The target is an HPt domain-containing protein from Streptomyces.

Target sequence: MTAARQVHPDLAIMRETAAIVLDPAALAASRDEIAALIEDLTGHLHELVPAVEELTGSRPSTADQVCALAGLAEARRKLGQQPEEGREAAHARRLARVLVALSAHWETLSRPPVSP

Starting minibinder sequence: MIENLTPEEREDLAAYIEAFRLFRRALRRKSGEVSAEDYAKFKKFLAMYTEDNELVFKIILELMKQ

Predicted starting complex, target first:
């Protein structure tokens, strides 16, 4: 059941979370609010990374696939980082940008190339 | 200038250089060389992560000449 193997991520929710963090109003967010957003972004990335990886495969052959592979590496790098005290908001914004980028990679790779 | 990068910017640049190296290698293996359209796609990739994608791309190309 190939379709059951493919998680269909809810990109709208993921983009909404990223948009909250990337909005300049987030500069007023409390430390606790930033921590919660980081947890949400991290959870979204943990869902989205496997979904993009599935579409990219181990055999990238197009520029879009190779770029998505690089995006996966960038996402894993950011997920492995621990922000220093006082830099949590900057970390949240870096995670949000990666989430938006992976969402774009997923859409690009999941779209049929031209045809019906 | 490259010499004025913050530690975070240096780390990101190193990652983008590696991404470009792998990108070029993979497409050369498939097509024999990298087309102008393929380079444009890599620039779009950079734009997702940095607003200075034109400058970063030029820096990558200069460093890879060596």

All structures and binding outcomes described here are computed predictions, not experimental measurements.

## Variant 1: Leu27 to Tyr

Leu27, in the binder's first helix, rests against target Thr62 and Ala63. With Tyr in its place, the design is predicted to bind worse. The variant has no reliable docked position, so its contacts cannot be read, though the ring may be too bulky here. The starting design remains the current lead.

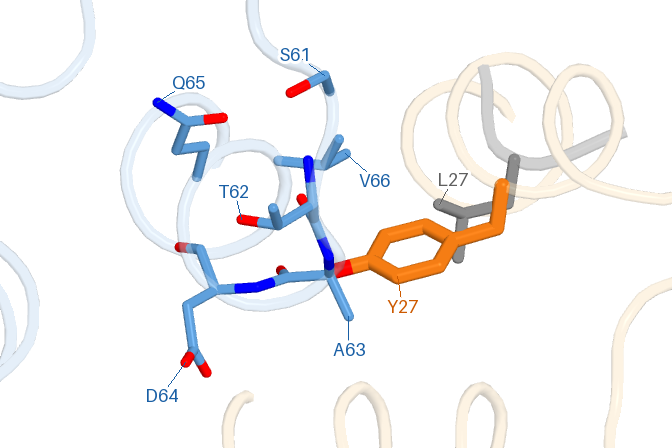
Leu27 to Tyr, overlaid on the earlier pose beside target Thr62, Ala63 and Val66, with the old side chain gray, the new one orange and target residues blue. Only one of the repeated predictions is pictured each time, with dashes for its possible hydrogen bonds; the description keeps to bonds found in a majority of the models.

## Variant 2: Leu63 to Glu

The binder's Leu63 lies in its third helix and has no consistent contact with the target. Substituting Glu leaves predicted binding about the same. Glu is equally uninvolved, which probably explains the tolerance, although binder Tyr16 now touches target Glu74. The substitution is not kept.

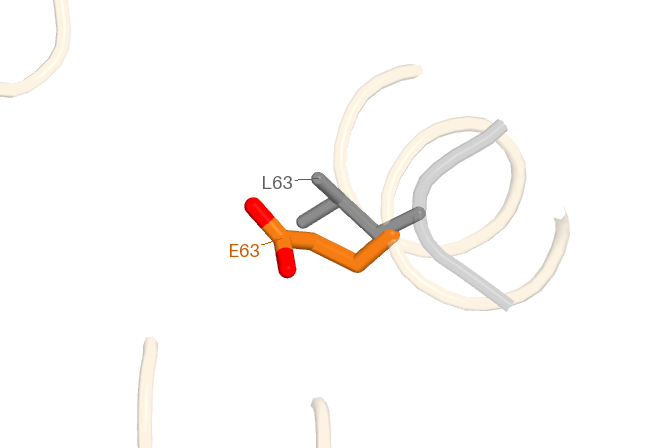
Binder Leu63 to Glu, with no target residue near enough to show.

## Variant 3: Glu51 to Pro

Glu51 sits in the loop after the binder's second helix, without a lasting hold on the target. Changing it to Pro is expected to enhance affinity. Pro51 packs against target Arg97, binder Tyr16 packs against and hydrogen-bonds to target Glu74, and binder Leu27 reaches target Val66. Binder Glu8 and Lys30 lose their contacts with target Arg87 and Ser61, respectively. Proline restricts the backbone and may steady the loop while offering a nonpolar surface to the arginine. This variant becomes the current lead.

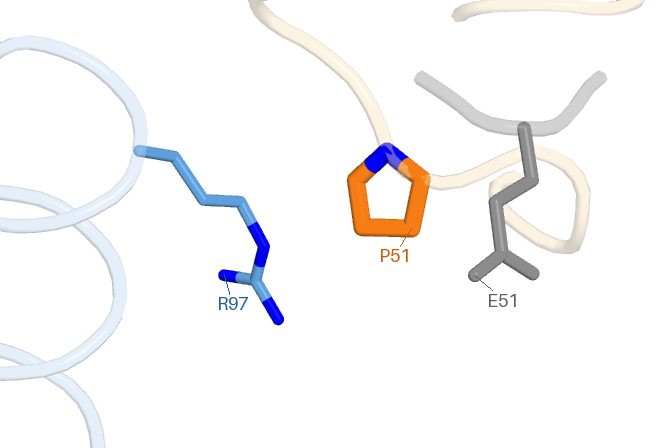
Glu51 to Pro, next to target Arg97.

## Variant 4: Tyr49 to Phe

Tyr49, in the binder's second helix, packs against target Gly71, Glu74, Val98 and Ala101 and hydrogen-bonds to target His105. The Phe variant is expected to be a much weaker binder. The ring keeps most of its packing but loses Gly71 and the hydrogen bond, while binder Tyr16 and Pro51 also let go of their partners. Since only a hydroxyl has been removed, that polar group appears to matter. Tyr49 stays.

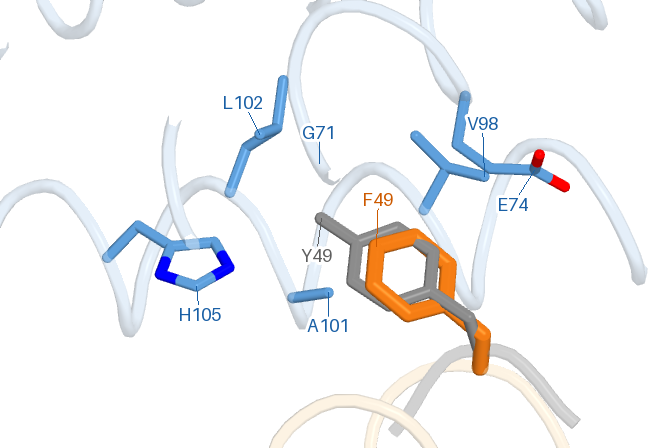
Tyr49 to Phe, among target Gly71, Glu74, Val98, Ala101 and His105.

## Variant 5: Asp12 to Glu and Asp38 to Leu

Asp12, in the binder's first helix, forms salt bridges with target Arg77, Lys78 and Arg94, despite lying near the like-charged Glu74. Asp38, in the second helix, touches target Ala63. Replacing them with Glu and Leu is computed to be strongly unfavorable. No dependable pose emerges. A longer acid might fit the basic cluster poorly, but either substitution could be responsible, and both are dropped.

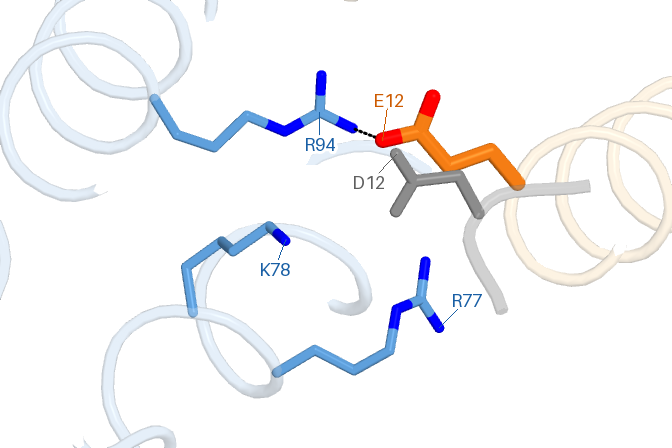
Asp12 to Glu, with target Arg77, Lys78 and Arg94.

## Variant 6: Ala19 to Tyr

Ala19, in the binder's first helix, only grazes target Ala70. Tyr at this position is predicted to boost binding. It lies across target Ala70, Ala73 and Glu74 and hydrogen-bonds to Glu74, including its backbone. Binder Phe45 also gains contact with target Gly71, and binder Asp52 with target Arg97. The target's small alanines likely leave room for a ring that carries a polar tip to the glutamate. The current lead now has both Pro51 and Tyr19.

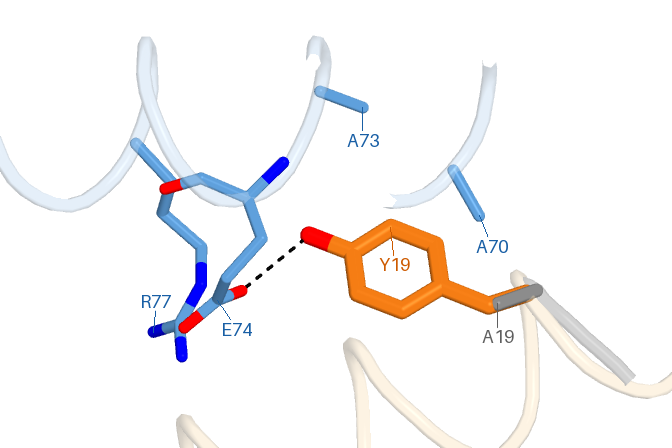
Ala19 to Tyr, facing target Ala70, Ala73, Glu74 and Arg77.

## Variant 7: Leu27 to Met

In the current lead, Leu27 touches target Thr62, Ala63 and Val66. Substituting Met has little effect on predicted affinity. Met keeps the first two contacts and misses Val66, suggesting that a flexible hydrophobic side chain of similar size can do much the same job in this design. Leu27 is retained.

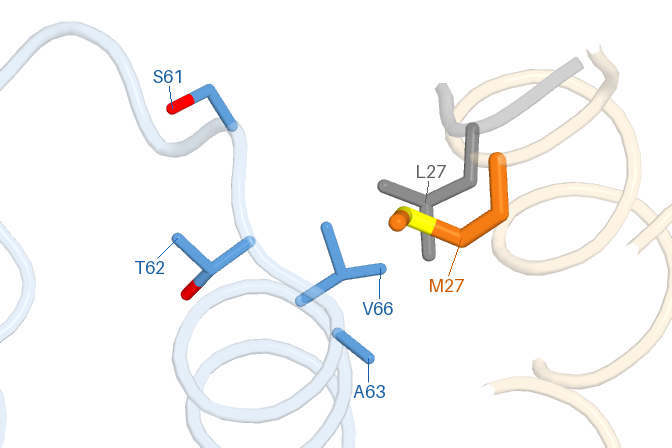
Leu27 to Met, near target Thr62, Ala63 and Val66.

## Variant 8: Tyr19 to Asp and Leu27 to Thr

Binder Tyr19 covers target Ala70, Ala73 and Glu74 and hydrogen-bonds to the last, while Leu27 meets target Thr62, Ala63 and Val66. With Asp and Thr in their places, the design is predicted to bind far worse. Asp19 packs only on Ala70 and brings a negative charge close to Glu74, and Thr27 reaches only Ala63. Lost packing, lost hydrogen bonds and repulsion could all contribute, and the two substitutions cannot be separated. Neither is kept.

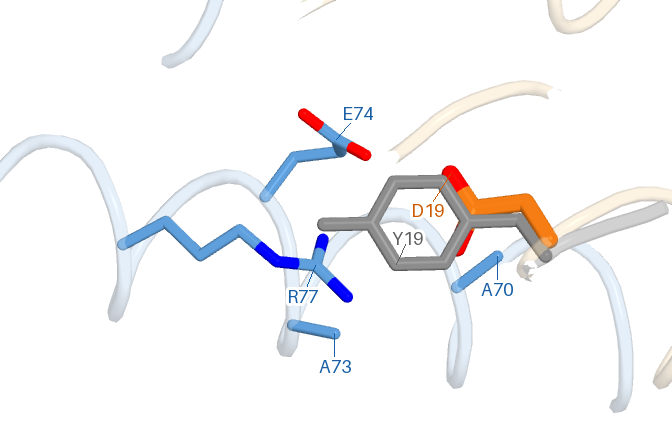
Tyr19 to Asp, near target Ala70, Ala73, Glu74 and Arg77.

## Variant 9: Lys58 to Glu

Lys58 belongs to the binder's third helix and makes no persistent target contact. Reversing its charge with Glu is expected to reduce affinity. Glu58 does not engage the target either, and binder Asp52 loses its packing on target Arg97. These contacts offer no clear explanation, and the current lead is unchanged.

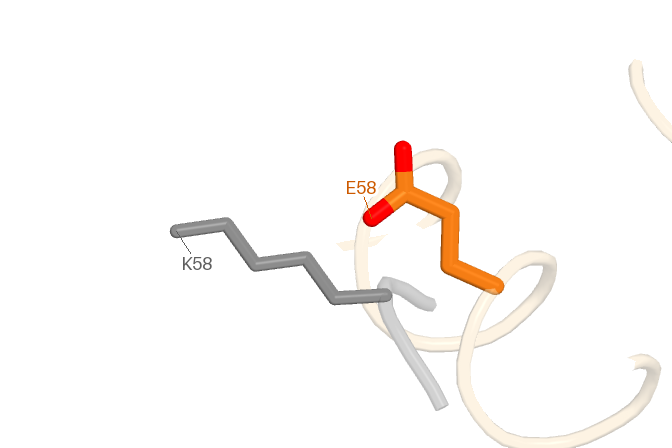
Lys58 to Glu, with the old binder overlaid on the new pose and no target residue close enough to draw.

## Variant 10: Tyr19 to Asp and Asp38 to Ile

Here the binder's Tyr19, with its packing and hydrogen bonds around target Glu74, becomes Asp, and its Asp38, which touches target Ala63, becomes Ile. The pair is predicted to diminish binding sharply. Asp19 finds a salt bridge with target Arg77 but sits near Glu74, and binder Asp12 loses its own bridge to Arg77. Ile38 makes no regular contact. Both Asp19 variants fare badly, which casts suspicion on that substitution, though neither tests it alone. The pair is discarded.

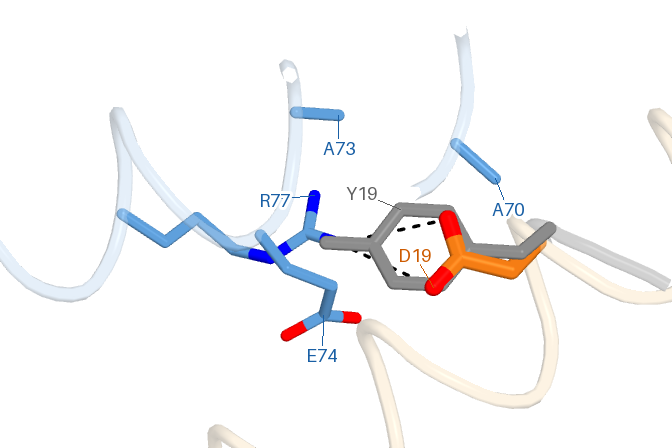
Tyr19 to Asp in this double variant, with target Ala70, Glu74 and Arg77.

## Variant 11: Lys41 to His

Lys41, in the binder's second helix, packs along target Ala63 and Asp64 and forms a salt bridge with Asp64. A much weaker binder is expected when His replaces it. His41 touches only Ala63, and binder Asp38 loses its contact with that alanine. Histidine is shorter and mostly uncharged at neutral pH, so it probably cannot stand in for lysine opposite the acid. Lys41 stays.

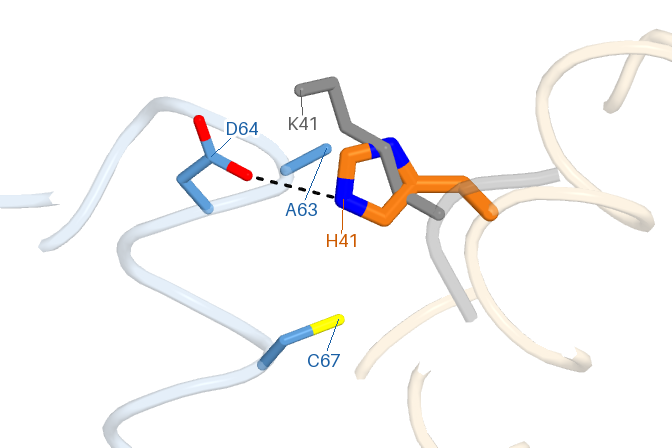
Lys41 to His, beside target Ala63, Asp64 and Cys67.

## Variant 12: Tyr49 to His

Binder Tyr49, which packs on target Gly71, Glu74, Val98 and Ala101 and hydrogen-bonds to His105, now becomes His. The substitution is computed to be roughly neutral. His49 packs only on Gly71 and Ala101 but preserves the hydrogen bond, and binder Met48 gains contact with His105. Phe kept more packing yet was predicted to bind far worse, so the hydrogen bond seems to count for more than the breadth of ring contact. The current lead keeps Tyr.

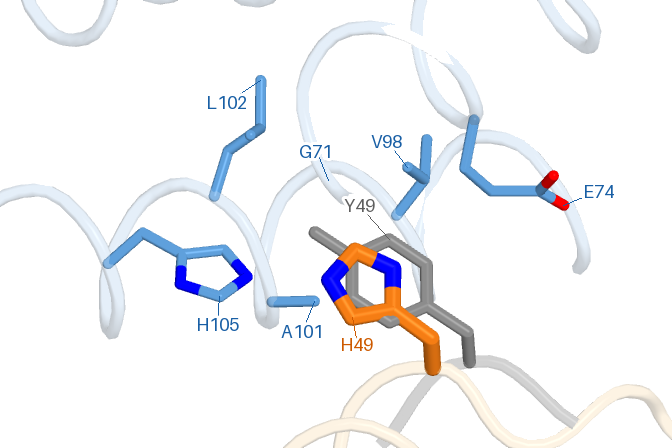
Tyr49 to His, with target Gly71, Glu74, Val98, Ala101 and His105.

## Variant 13: Tyr19 to Leu

This variant changes only binder Tyr19, the ring that spans target Ala70, Ala73 and Glu74 and hydrogen-bonds to Glu74. Leu is computed to be highly unfavorable. It reaches Ala70 alone, and binder Phe23, Leu27 and Asp52 each lose a contact. Hydrophobic bulk is apparently not enough: the site seems to need tyrosine's reach, flat face or hydroxyl. Tyr19 is retained.

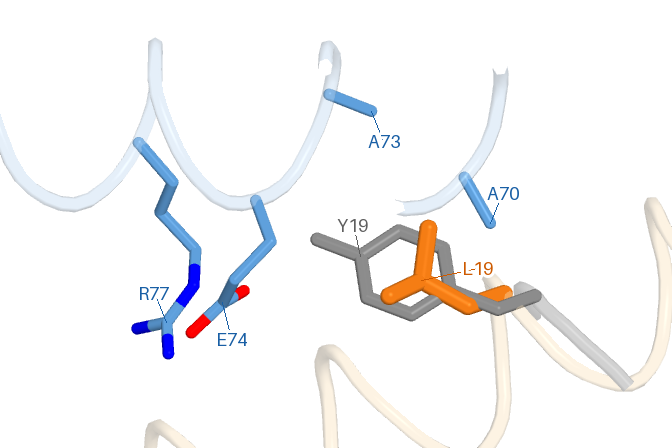
Tyr19 to Leu, opposite target Ala70, Ala73 and Glu74.

## Variant 14: Leu27 to Met and Arg28 to Ile

Binder Leu27 contacts target Thr62, Ala63 and Val66, whereas its neighbor Arg28 has no stable partner on the target. With Met and Ile installed, the design is predicted to bind about as well as the current lead. Met27 again touches just Thr62 and Ala63, and Ile28 stays out of the interface. Since Met alone was also neutral, Ile28 appears to add little. Neither is carried forward.

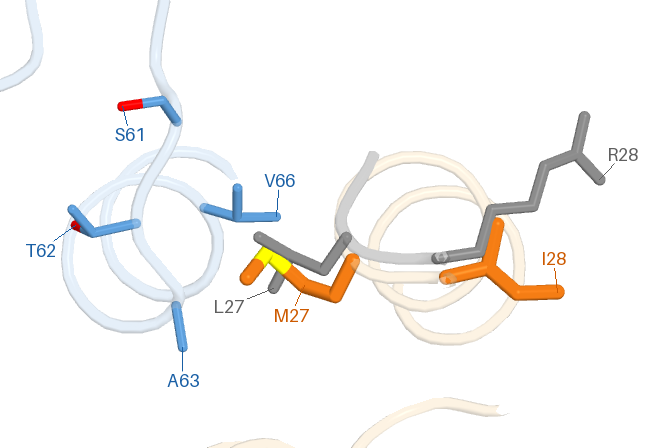
Leu27 to Met and Arg28 to Ile, near target Ser61, Thr62, Ala63 and Val66.

## Variant 15: Lys41 to Arg and Phe45 to Asn

In the binder's second helix, Lys41 pairs with target Asp64 and touches Ala63, while Phe45 covers target Cys67, Ala70 and Gly71. Changing them to Arg and Asn is expected to reduce affinity greatly. Arg41 preserves the lysine's contacts, salt bridge included. Asn45 touches Cys67 and target His105 but leaves Ala70 and Gly71, and binder Tyr49 loses its hydrogen bond to His105. Removing the ring from this nonpolar patch is the likelier cause, although it is not isolated. Both substitutions are dropped.

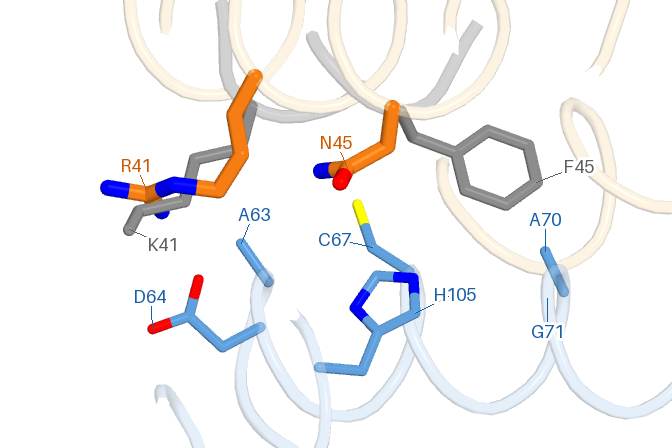
Lys41 to Arg and Phe45 to Asn, with target Asp64, Cys67, Ala70, Gly71 and His105.

## Variant 16: Tyr16 to His and Lys30 to Ala

In the binder's first helix, Tyr16 packs against and hydrogen-bonds to target Glu74, while Lys30 has no steady contact in the current lead. The His16 and Ala30 variant is expected to be a stronger binder. His16 merely brushes target Glu74 and Arg77, Ala30 settles against target Ser61, and binder Asp52 stops packing on target Arg97. A small residue may let the helix end sit closer, but the contacts do not fully explain the gain, and neither substitution can be credited alone. Both join the current lead.

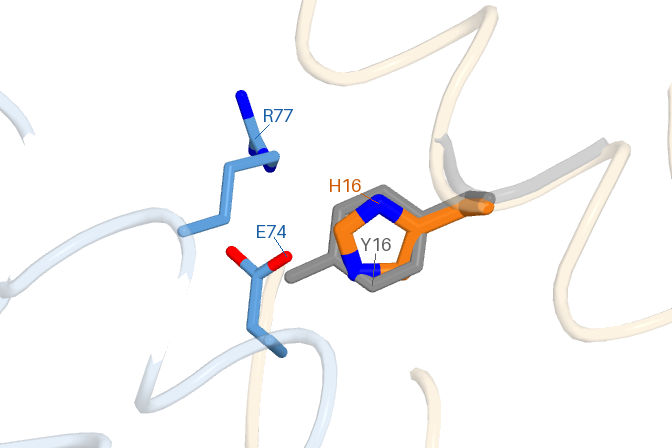
Tyr16 to His, near target Glu74 and Arg77.

## Variant 17: Leu27 to Met

In the updated lead, binder Leu27 touches target Thr62 and Ala63. This time, Met is predicted to diminish binding. It keeps both contacts and adds target Val66, so the contacts do not account for the loss. A substitution that is neutral in one design need not stay neutral once other positions, such as nearby residue 30, have changed. Leu27 remains.

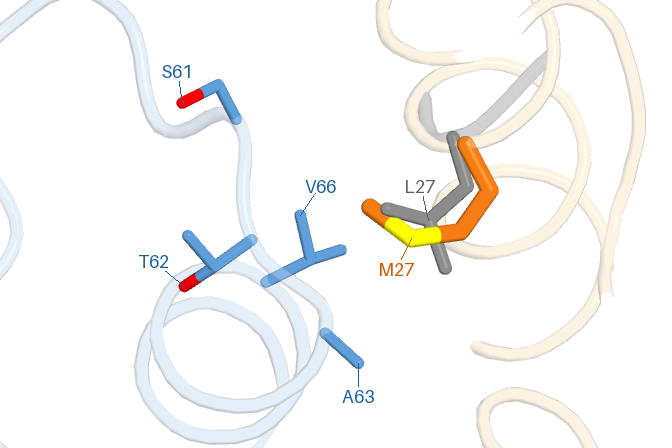
Leu27 to Met in the updated lead, beside target Ser61, Thr62, Ala63 and Val66.

## Variant 18: Ala15 to Val and Leu22 to Lys

Along the binder's first helix, Ala15 packs on target Arg77 and Leu22 on target Leu69. Substituting Val and Lys is computed to be unfavorable. Val15 still meets Arg77, but Lys22 leaves Leu69 and only skims target Val66. Binder Glu11 gains a salt bridge to Arg77, while binder Asp12 loses one to target Lys78. The broken leucine pairing is a plausible cause, though Val, a poorer helix former than Ala, could also contribute. Neither is kept.

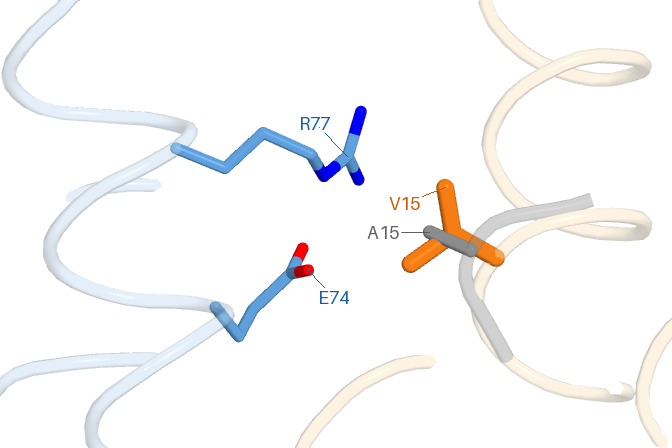
Ala15 to Val, next to target Glu74 and Arg77.

## What this target wants from a binder

The best design overall is variant 16, which combines Glu51 to Pro, Ala19 to Tyr, Tyr16 to His and Lys30 to Ala. It is predicted to bind far better than the starting design, with a confidently modelled interface.

Final sequence: MIENLTPEEREDLAAHIEYFRLFRRALRRASGEVSAEDYAKFKKFLAMYTPDNELVFKIILELMKQ

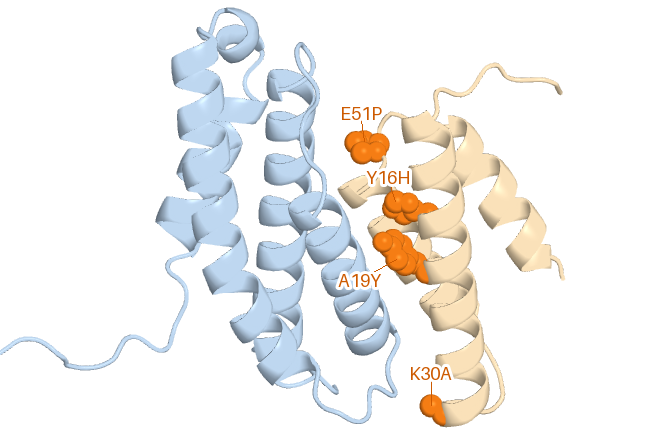
The final complex, with the target pale blue, the binder pale orange and the side chains that differ from the start shown as orange spheres.

The predictions favor a binder that lays large side chains over the small residues of the target helix running from Ala63 to Glu74. Binder Phe23 covers target Ala63, Val66 and Cys67, and binder Phe45 covers target Cys67, Ala70 and Gly71. Two rings add polar anchors: Tyr at position 19 hydrogen-bonds to target Glu74, and Tyr at 49 to target His105, a role that His can also fill.

Around this center, the predictions favor complementary charges. Binder Lys41 pairs with target Asp64, Asp12 with target Arg77 and Lys78, Glu8 with target Arg87 and Arg94, and Asp52 with target Arg97. The edges are served by Leu at binder positions 22 and 27, Pro at 51, and Ala30 in combination with His16.

The predictions argue against Leu at binder position 19, Phe at 49, His at 41, Tyr or, in the final design, Met at 27, and Glu at 58. Asp at 19, Asn at 45 and Lys at 22 are also suspect, although each appears only alongside another substitution.